The target is guanyl-specific ribonuclease Sa3 (RNase Sa3).

Target sequence: MARGALVAMLALSVAGQPTTAAARDTTGMMAVVGTIPAADLPNEAQRTLVLIGQGGPFPYAKDGTTFGNYERRLPARKRGYYHEYTVKTRGARNRGARRIICGGDQRAANDCYYTEDHYNSFQRIQR

Starting minibinder sequence: QEFGKEREYDIILLGRRIRVIIKFISKKNIQIEFPDGEIYYAERNPEDGRFYLDEDTAEPPPEVEILQ

In silico complex, binder last:
């Protein structure tokens, strides 16, 4: 309730929003809902950032694979720009909903985003 | 389509019919709550329009066929 209302209200309440042309970009920008300092990430996400910087080894088969950004939740980039990594959910036996998505130079980790809701919304990771 | 709302569905998964709660997060992503309370996610494959579990446990990932 509060999450959905906050995201929708924040995205819709920004004064001076462009009209029709910004709808697709606004949809992508609506899913990036702020920033989070790397030190404030859950411990498991901080460990994932360390692994990304090291180039692995990664615990999940999908780690390091291309994230397509087909729904434009993140800023638009060429195919292959974003790669995804699983953030372990403590106590879960499945892959869970937590991910880090990094674009560009993965080892630099300068353009990374964190999601807790299976790619529905993201916070930009601030280093 | 009613995104963000939970509804009950029957699904076919690995040959079993299971009553689950589905929340459509987006056209591509769904959340599935199983009777034991476990939460899984599935993604729609754009090439065939079918949903597959987002897990590492099988190659290929098992299809989630939503009935109705």
């Amino acid at each position: 309730m509060a999450r959905g209302a906050l995201v929708a209200m924040l995205a819709l309440s920004v004064a001076g929003q462009p009209t029709t042309a910004a709808a697709r970009d606004t949809t992508g920008m609506m899913a990036v809902v702020g920033t989070i300092p790397a030190a404030d990430l859950p411990n498991e996400a901080q460990r994932t950032l360390v692994l990304i910087g090291q180039g692995g080894p990664f615990p999940y088969a999908k780690d390091g694979t291309t994230f397509g950004n087909y729904e434009r939740r993140l800023p638009a980039r060429k195919r292959g720009y974003y790669h995804e990594y699983t953030v372990k959910t403590r106590g879960a036996r499945n892959r869970g909903a937590r991910r880090i998505i990094c674009g560009g130079d993965q080892r630099a980790a300068n353009d990374c985003y964190y999601t807790e809701d299976h790619y529905n919304s993201f916070q930009r990771i601030q280093r | 389509q009613e995104f963000g709302k939970e509804r009950e569905y029957d699904i076919i998964l690995l040959g079993r019919r299971i009553r689950v709660i589905i929340k459509f997060i987006s056209k591509k992503n769904i959340q599935i709550e199983f009777p034991d309370g476990e939460i899984y996610y599935a993604e729609r494959n754009p090439e065939d329009g079918r949903f597959y579990l987002d897990e590492d446990t099988a190659e290929p990932p098992p299809e989630v066929e939503i009935l109705q």

Every complex described here is a computed model, and every outcome is a prediction rather than a measurement.

What does D54N, in a binder loop, do to the starting design?

The modelled interaction gets much weaker. D54 forms salt bridges with target K62, R95 and R99, and both hydrogen-bonds to and rests against target H118. With N54, the binder has no reliable placement. Asparagine is about the same size but neutral, so this basic patch probably needs the negative charge. The starting design remains the running best.

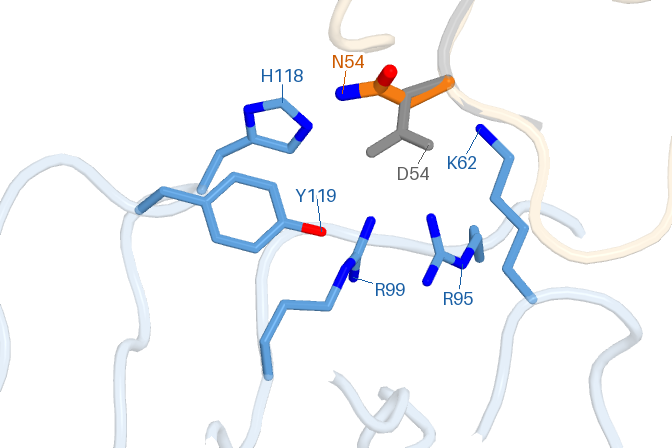
D54N is overlaid on the earlier pose, with the old side chain gray, the new one orange, and target K62, R95, R99, H118 and Y119 blue. These views use one predicted model apiece and draw its polar contacts as dashes; the text goes by what most predictions agree on, which may be fewer bonds.

How does the binder fare with two strand substitutions, I25V/Y41Q?

Predicted binding weakens sharply, and neither is kept. I25 lies against target N120, while Y41 covers target G96, A97 and H118. Both replacements offer less nonpolar surface, a plausible cause, but the variant's position is uncertain and their effects cannot be separated.

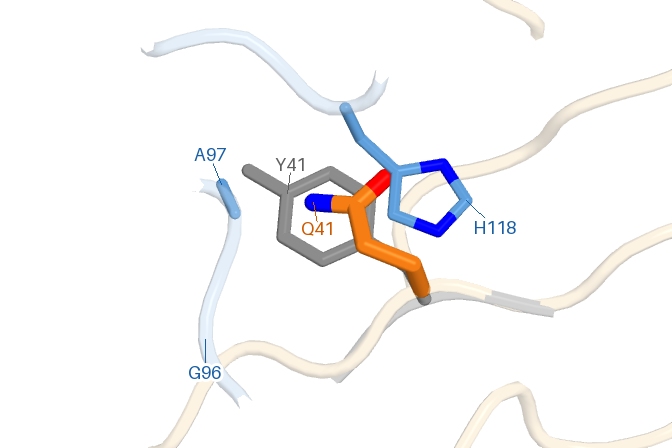
Y41Q is overlaid on the earlier pose beside target G96, A97 and H118.

What happens with K28G/Y41W?

The modelled interaction gets stronger, making this variant the running best. In the binder loop, K28 leans on target E71, whereas G28 hydrogen-bonds to it through the backbone. W41 covers the same target residues as tyrosine, and binder E43 gains contact with target Y119. A broader ring may fit better, or glycine may let the loop settle; either could account for the gain.

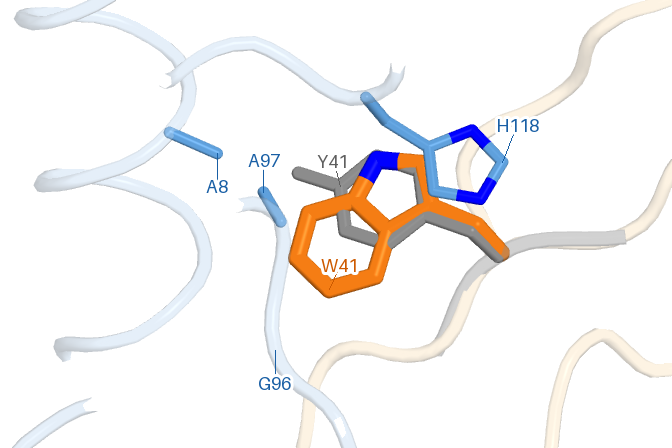
Y41W appears with target A8, G96, A97 and H118, the old binder overlaid on the new pose.

What is the effect of K27H in that same loop?

It strengthens the computed interaction and is carried forward. Binder K27 packs against and forms a salt bridge with target D25, and its backbone hydrogen-bonds to target T27. H27 merely grazes target E71, and binder F3 also loses contact with target R24 and D25. These changes are mostly losses and do not explain the improvement.

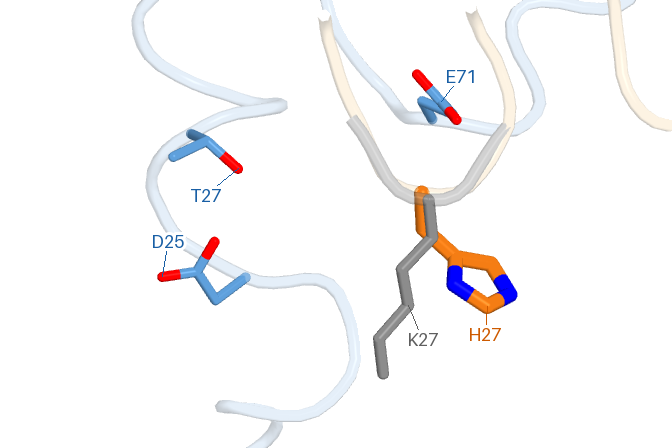
Binder K27H is shown with target D25, T27 and E71.

How does H27R/W41I compare with the running best?

Its modelled interaction is far weaker, so it is dropped. H27 has little contact to lose, but W41 spans target G96, A97 and H118, and the variant cannot be placed with confidence. A smaller, branched isoleucine may be a poor stand-in for the flat ring, though restoring a positive charge at binder position 27 could also matter.

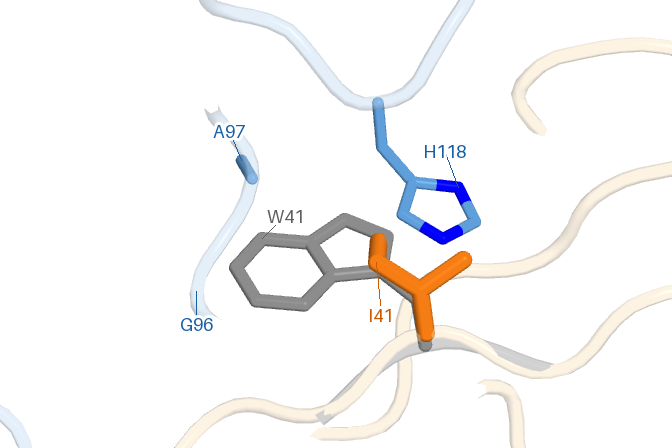
W41I is overlaid on the earlier pose near target G96, A97 and H118.

What comes of L14A/Y40W/E55M?

Predicted binding gets stronger, and all three join the running best. Binder loop position 14 has no consistent target contact before or after. On the strand, W40 rests against target N94, as Y40 does. E55 contacts target N94 and R95 and hydrogen-bonds to the R95 backbone, whereas M55 only brushes target K62. Binder D54 also loses its salt bridge to K62. The larger ring at 40 might offset these losses, but the contacts give no clear explanation, and no single substitution can take the credit.

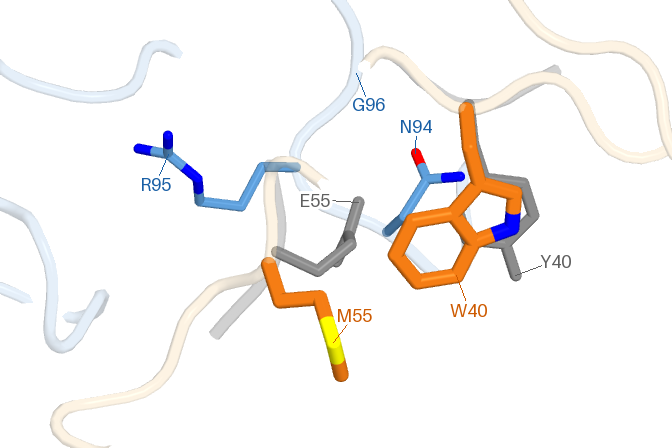
E55M and Y40W are shown with target N94, R95 and G96.

What does W41M do on its own?

The modelled interaction weakens greatly, so W41 stays. Methionine still reaches target A97 and H118 but misses G96. Binder N29 trades its hydrogen bond to the H118 backbone for one to target E71, while binder E43 leaves target Y119 and gains a hydrogen bond to H118. A flexible, nonpolar chain apparently cannot replace the broad ring, which may also help position its neighbours.

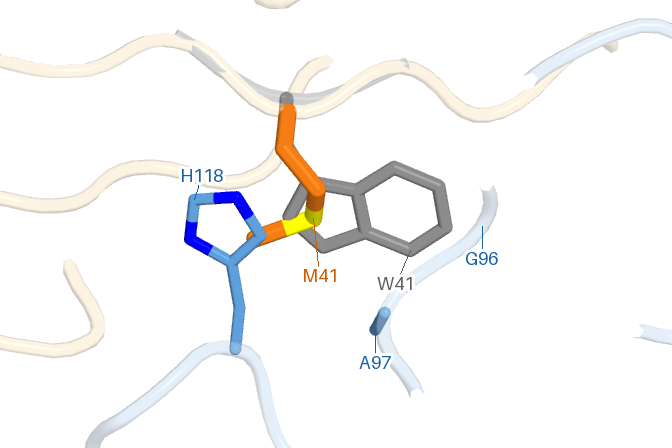
W41M appears with target G96, A97 and H118, the old binder overlaid on the new pose.

Where does G28A/I39L/W41Y leave the design?

The computed interaction is weaker, and the running best stands. A28 keeps the backbone hydrogen bond to target E71 and adds packing there, while L39 preserves the backbone bond to target N94. Y41 covers the same residues as tryptophan. However, binder N29 again swaps the target H118 backbone for E71, and binder E43 loses target Y119. The resemblance to W41M suggests a role for position 41, without ruling out the other substitutions.

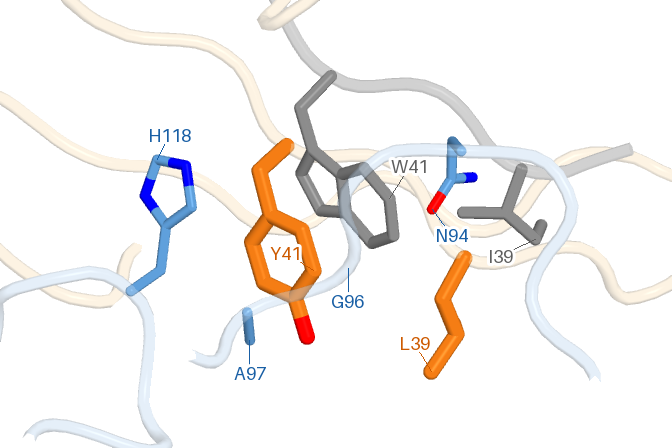
W41Y and I39L are shown with target N94, G96, A97 and H118.

How does the interface respond to N29Y/E43I, on two binder strands?

Modelled binding becomes much weaker, and the pair is discarded. N29 hydrogen-bonds to both the backbone and side chain of target H118. Y29 instead lies against target E71, H118 and Y119 without those bonds. I43 retains E43's contact with H118 but not Y119, and the binder shifts. Added bulk seems a poor exchange for polar groups here, although either substitution could dominate.

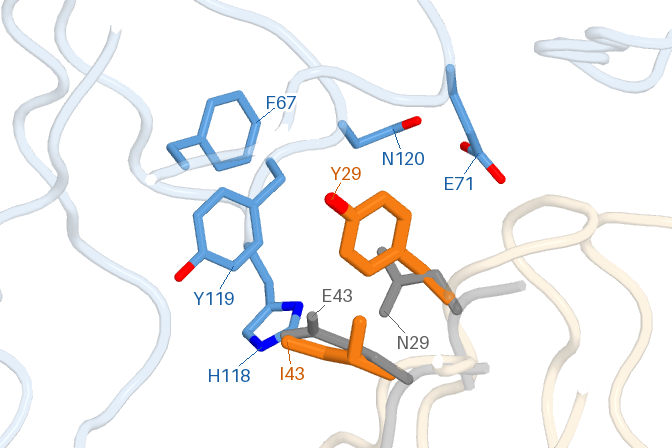
N29Y and E43I are shown with target F67, E71, H118, Y119 and N120.

What follows from S26Q/G28R/D56Y?

The predicted interaction is far weaker, so none is retained. Q26 gives up serine's hydrogen bond to target E71, instead touching E71 and R73 and bonding to N120 and the Y119 backbone. R28 keeps the backbone bond to E71 and leans on target Y70 and E71. Y56 contacts target Y60, R93, N94 and R95 but lacks D56's hydrogen bonds to the target backbone at A61 and K62. The binder moves, its H27 gaining a backbone bond to E71 and its E43 losing Y119. The larger side chains may force a poorer fit despite their new contacts.

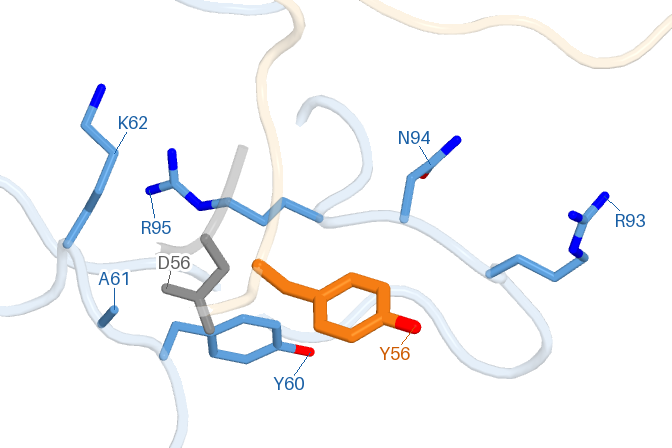
D56Y is shown with target Y60, A61, K62, R93, N94 and R95.

How does F3E/G28R/W41Y turn out?

It weakens the modelled interaction greatly and is set aside. Binder loop position 3 has no lasting target contact either way. R28 rests on target E71, this time without glycine's backbone hydrogen bond, and Y41 still covers target G96, A97 and H118. The lost bond and smaller ring may both contribute, but the contacts hardly explain so large a drop.

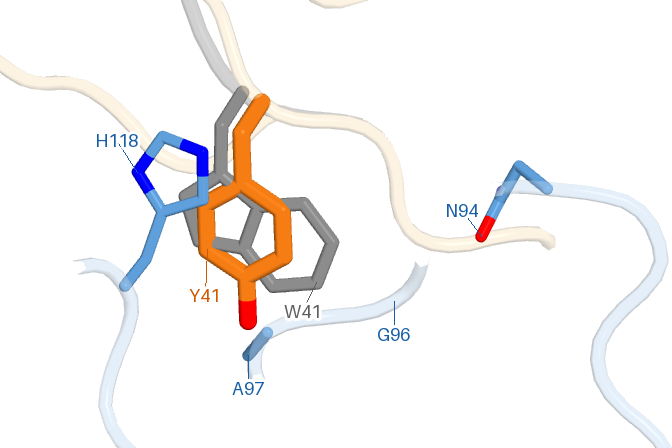
W41Y is shown with target N94, G96, A97 and H118.

What does the loop substitution M55W change?

Computed binding gets weaker, so M55 remains. Both side chains only skim target K62, yet the binder shifts with tryptophan. The ring gains no new partner, and its bulk may disturb the loop carrying binder D54 and D56.

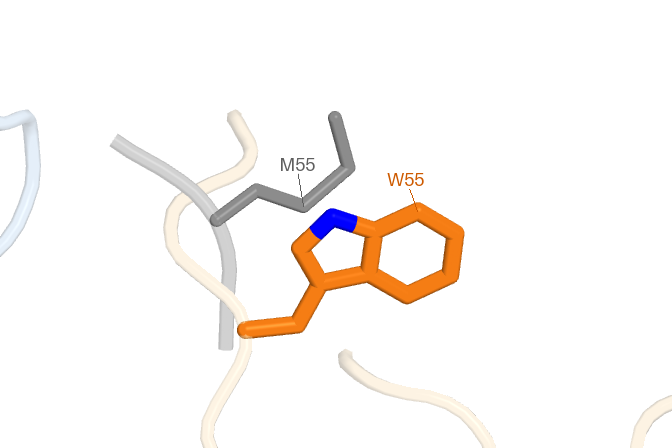
M55W is shown with no target residue close enough to be drawn.

What is the result of W40Q?

The modelled interaction weakens, and W40 is kept. Tryptophan sits against target N94, which glutamine scarcely reaches. Binder E38 gains a hydrogen bond to N94, apparently too little to compensate. Since tyrosine also packs here, an aromatic face seems suited to this target loop.

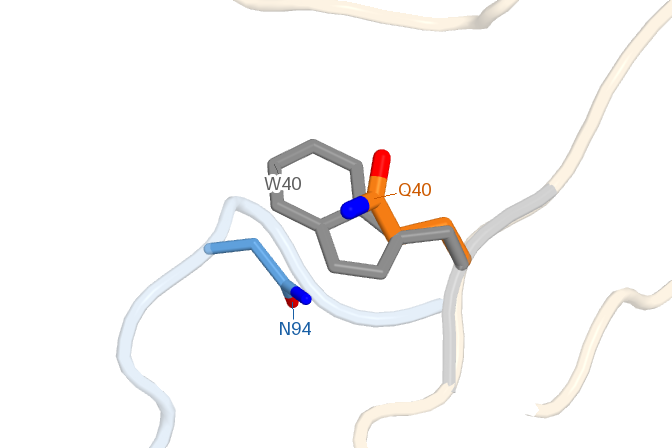
W40Q is shown beside target N94.

How does N29H/E43M/D56E measure against the running best?

Its predicted interaction is much weaker, and it is not adopted. H29 preserves the hydrogen bonds to target H118, adds one to R73, and packs against H118 and Y119. M43 keeps H118 but loses Y119. E56 touches only target R95, giving up aspartate's packing with Y60 and A61 and its bonds to the A61 and K62 backbone. The binder shifts, and its G28 loses the bond to target E71. Glutamate retains the charge, so length may matter at 56, though this variant does not isolate it.

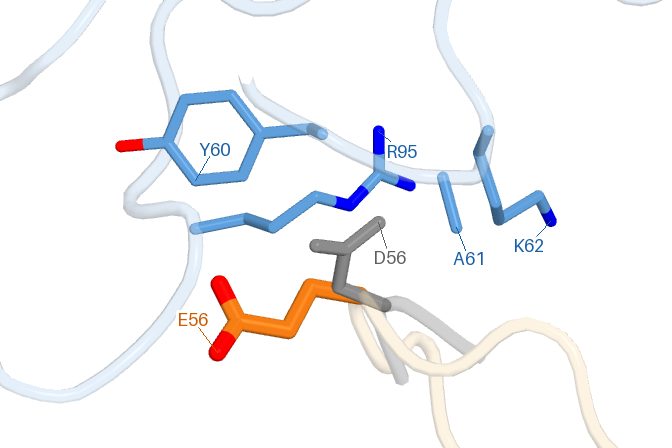
D56E is shown with target Y60, A61, K62 and R95.

What happens when W40Q/E43F/D54H are combined?

Modelled binding weakens sharply, leaving the running best unchanged. No dependable arrangement of the complex emerges. The substitutions remove the ring on target N94, the glutamate against target H118 and Y119, and the aspartate paired with target R95 and R99. W40Q is already costly alone, and D54N suggests that losing the charge adds to the damage.

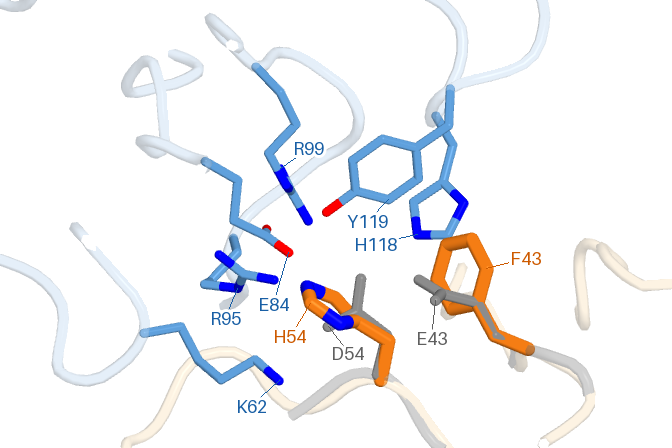
D54H and E43F are overlaid on the earlier pose with target K62, E84, R95, R99, H118 and Y119.

What does D54S do by itself?

The modelled interaction gets much weaker, so D54 stays. Serine still hydrogen-bonds to target H118 but loses the packing there and the salt bridges to target R95 and R99. Binder E43 also loses target Y119. Together with D54N, this suggests that polarity without negative charge is not enough.

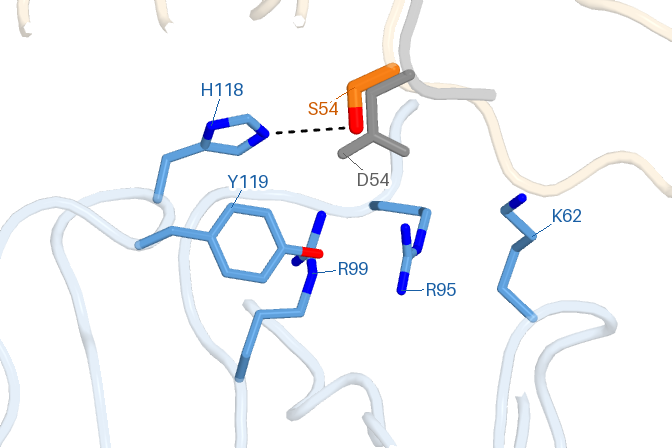
D54S is shown with target K62, R95, R99, H118 and Y119.

The best design overall carries L14A/K27H/K28G/Y40W/Y41W/E55M, and its modelled interaction is much stronger than that of the starting design.

Final sequence: QEFGKEREYDIILAGRRIRVIIKFISHGNIQIEFPDGEIWWAERNPEDGRFYLDMDTAEPPPEVEILQ

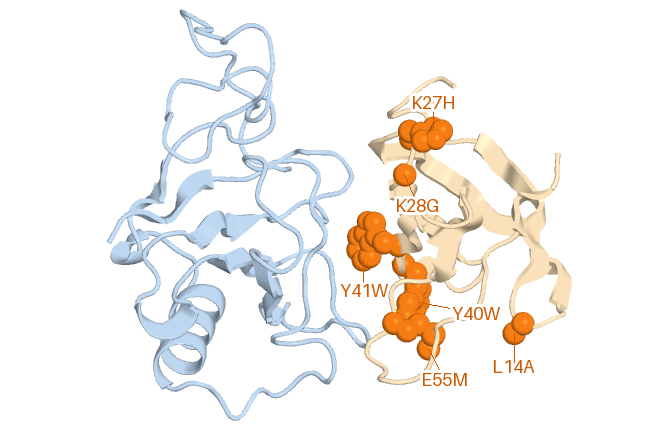
The final complex shows the target in pale blue and the binder in pale orange, with side chains that differ from the start as orange spheres.

Against this target, the predictions most clearly favor aspartate at binder position 54, facing target R95, R99 and H118, and tryptophan at 41, across target G96, A97 and H118. They also favor an aromatic ring at 40 against target N94. Evidence from combined substitutions, which is less certain, supports small binder residues S26 and G28 beside target E71, polar N29 and E43 around target H118, and a short D56 bonding to the target backbone at A61 and K62. Binder D36 and E38 form salt bridges with target R93 in the confidently modelled final complex, but are untested. The predictions disfavor neutral residues at 54, nonaromatic ones at 40 or 41, tryptophan at 55, and larger replacements for the compact residues that hydrogen-bond to the target's loops.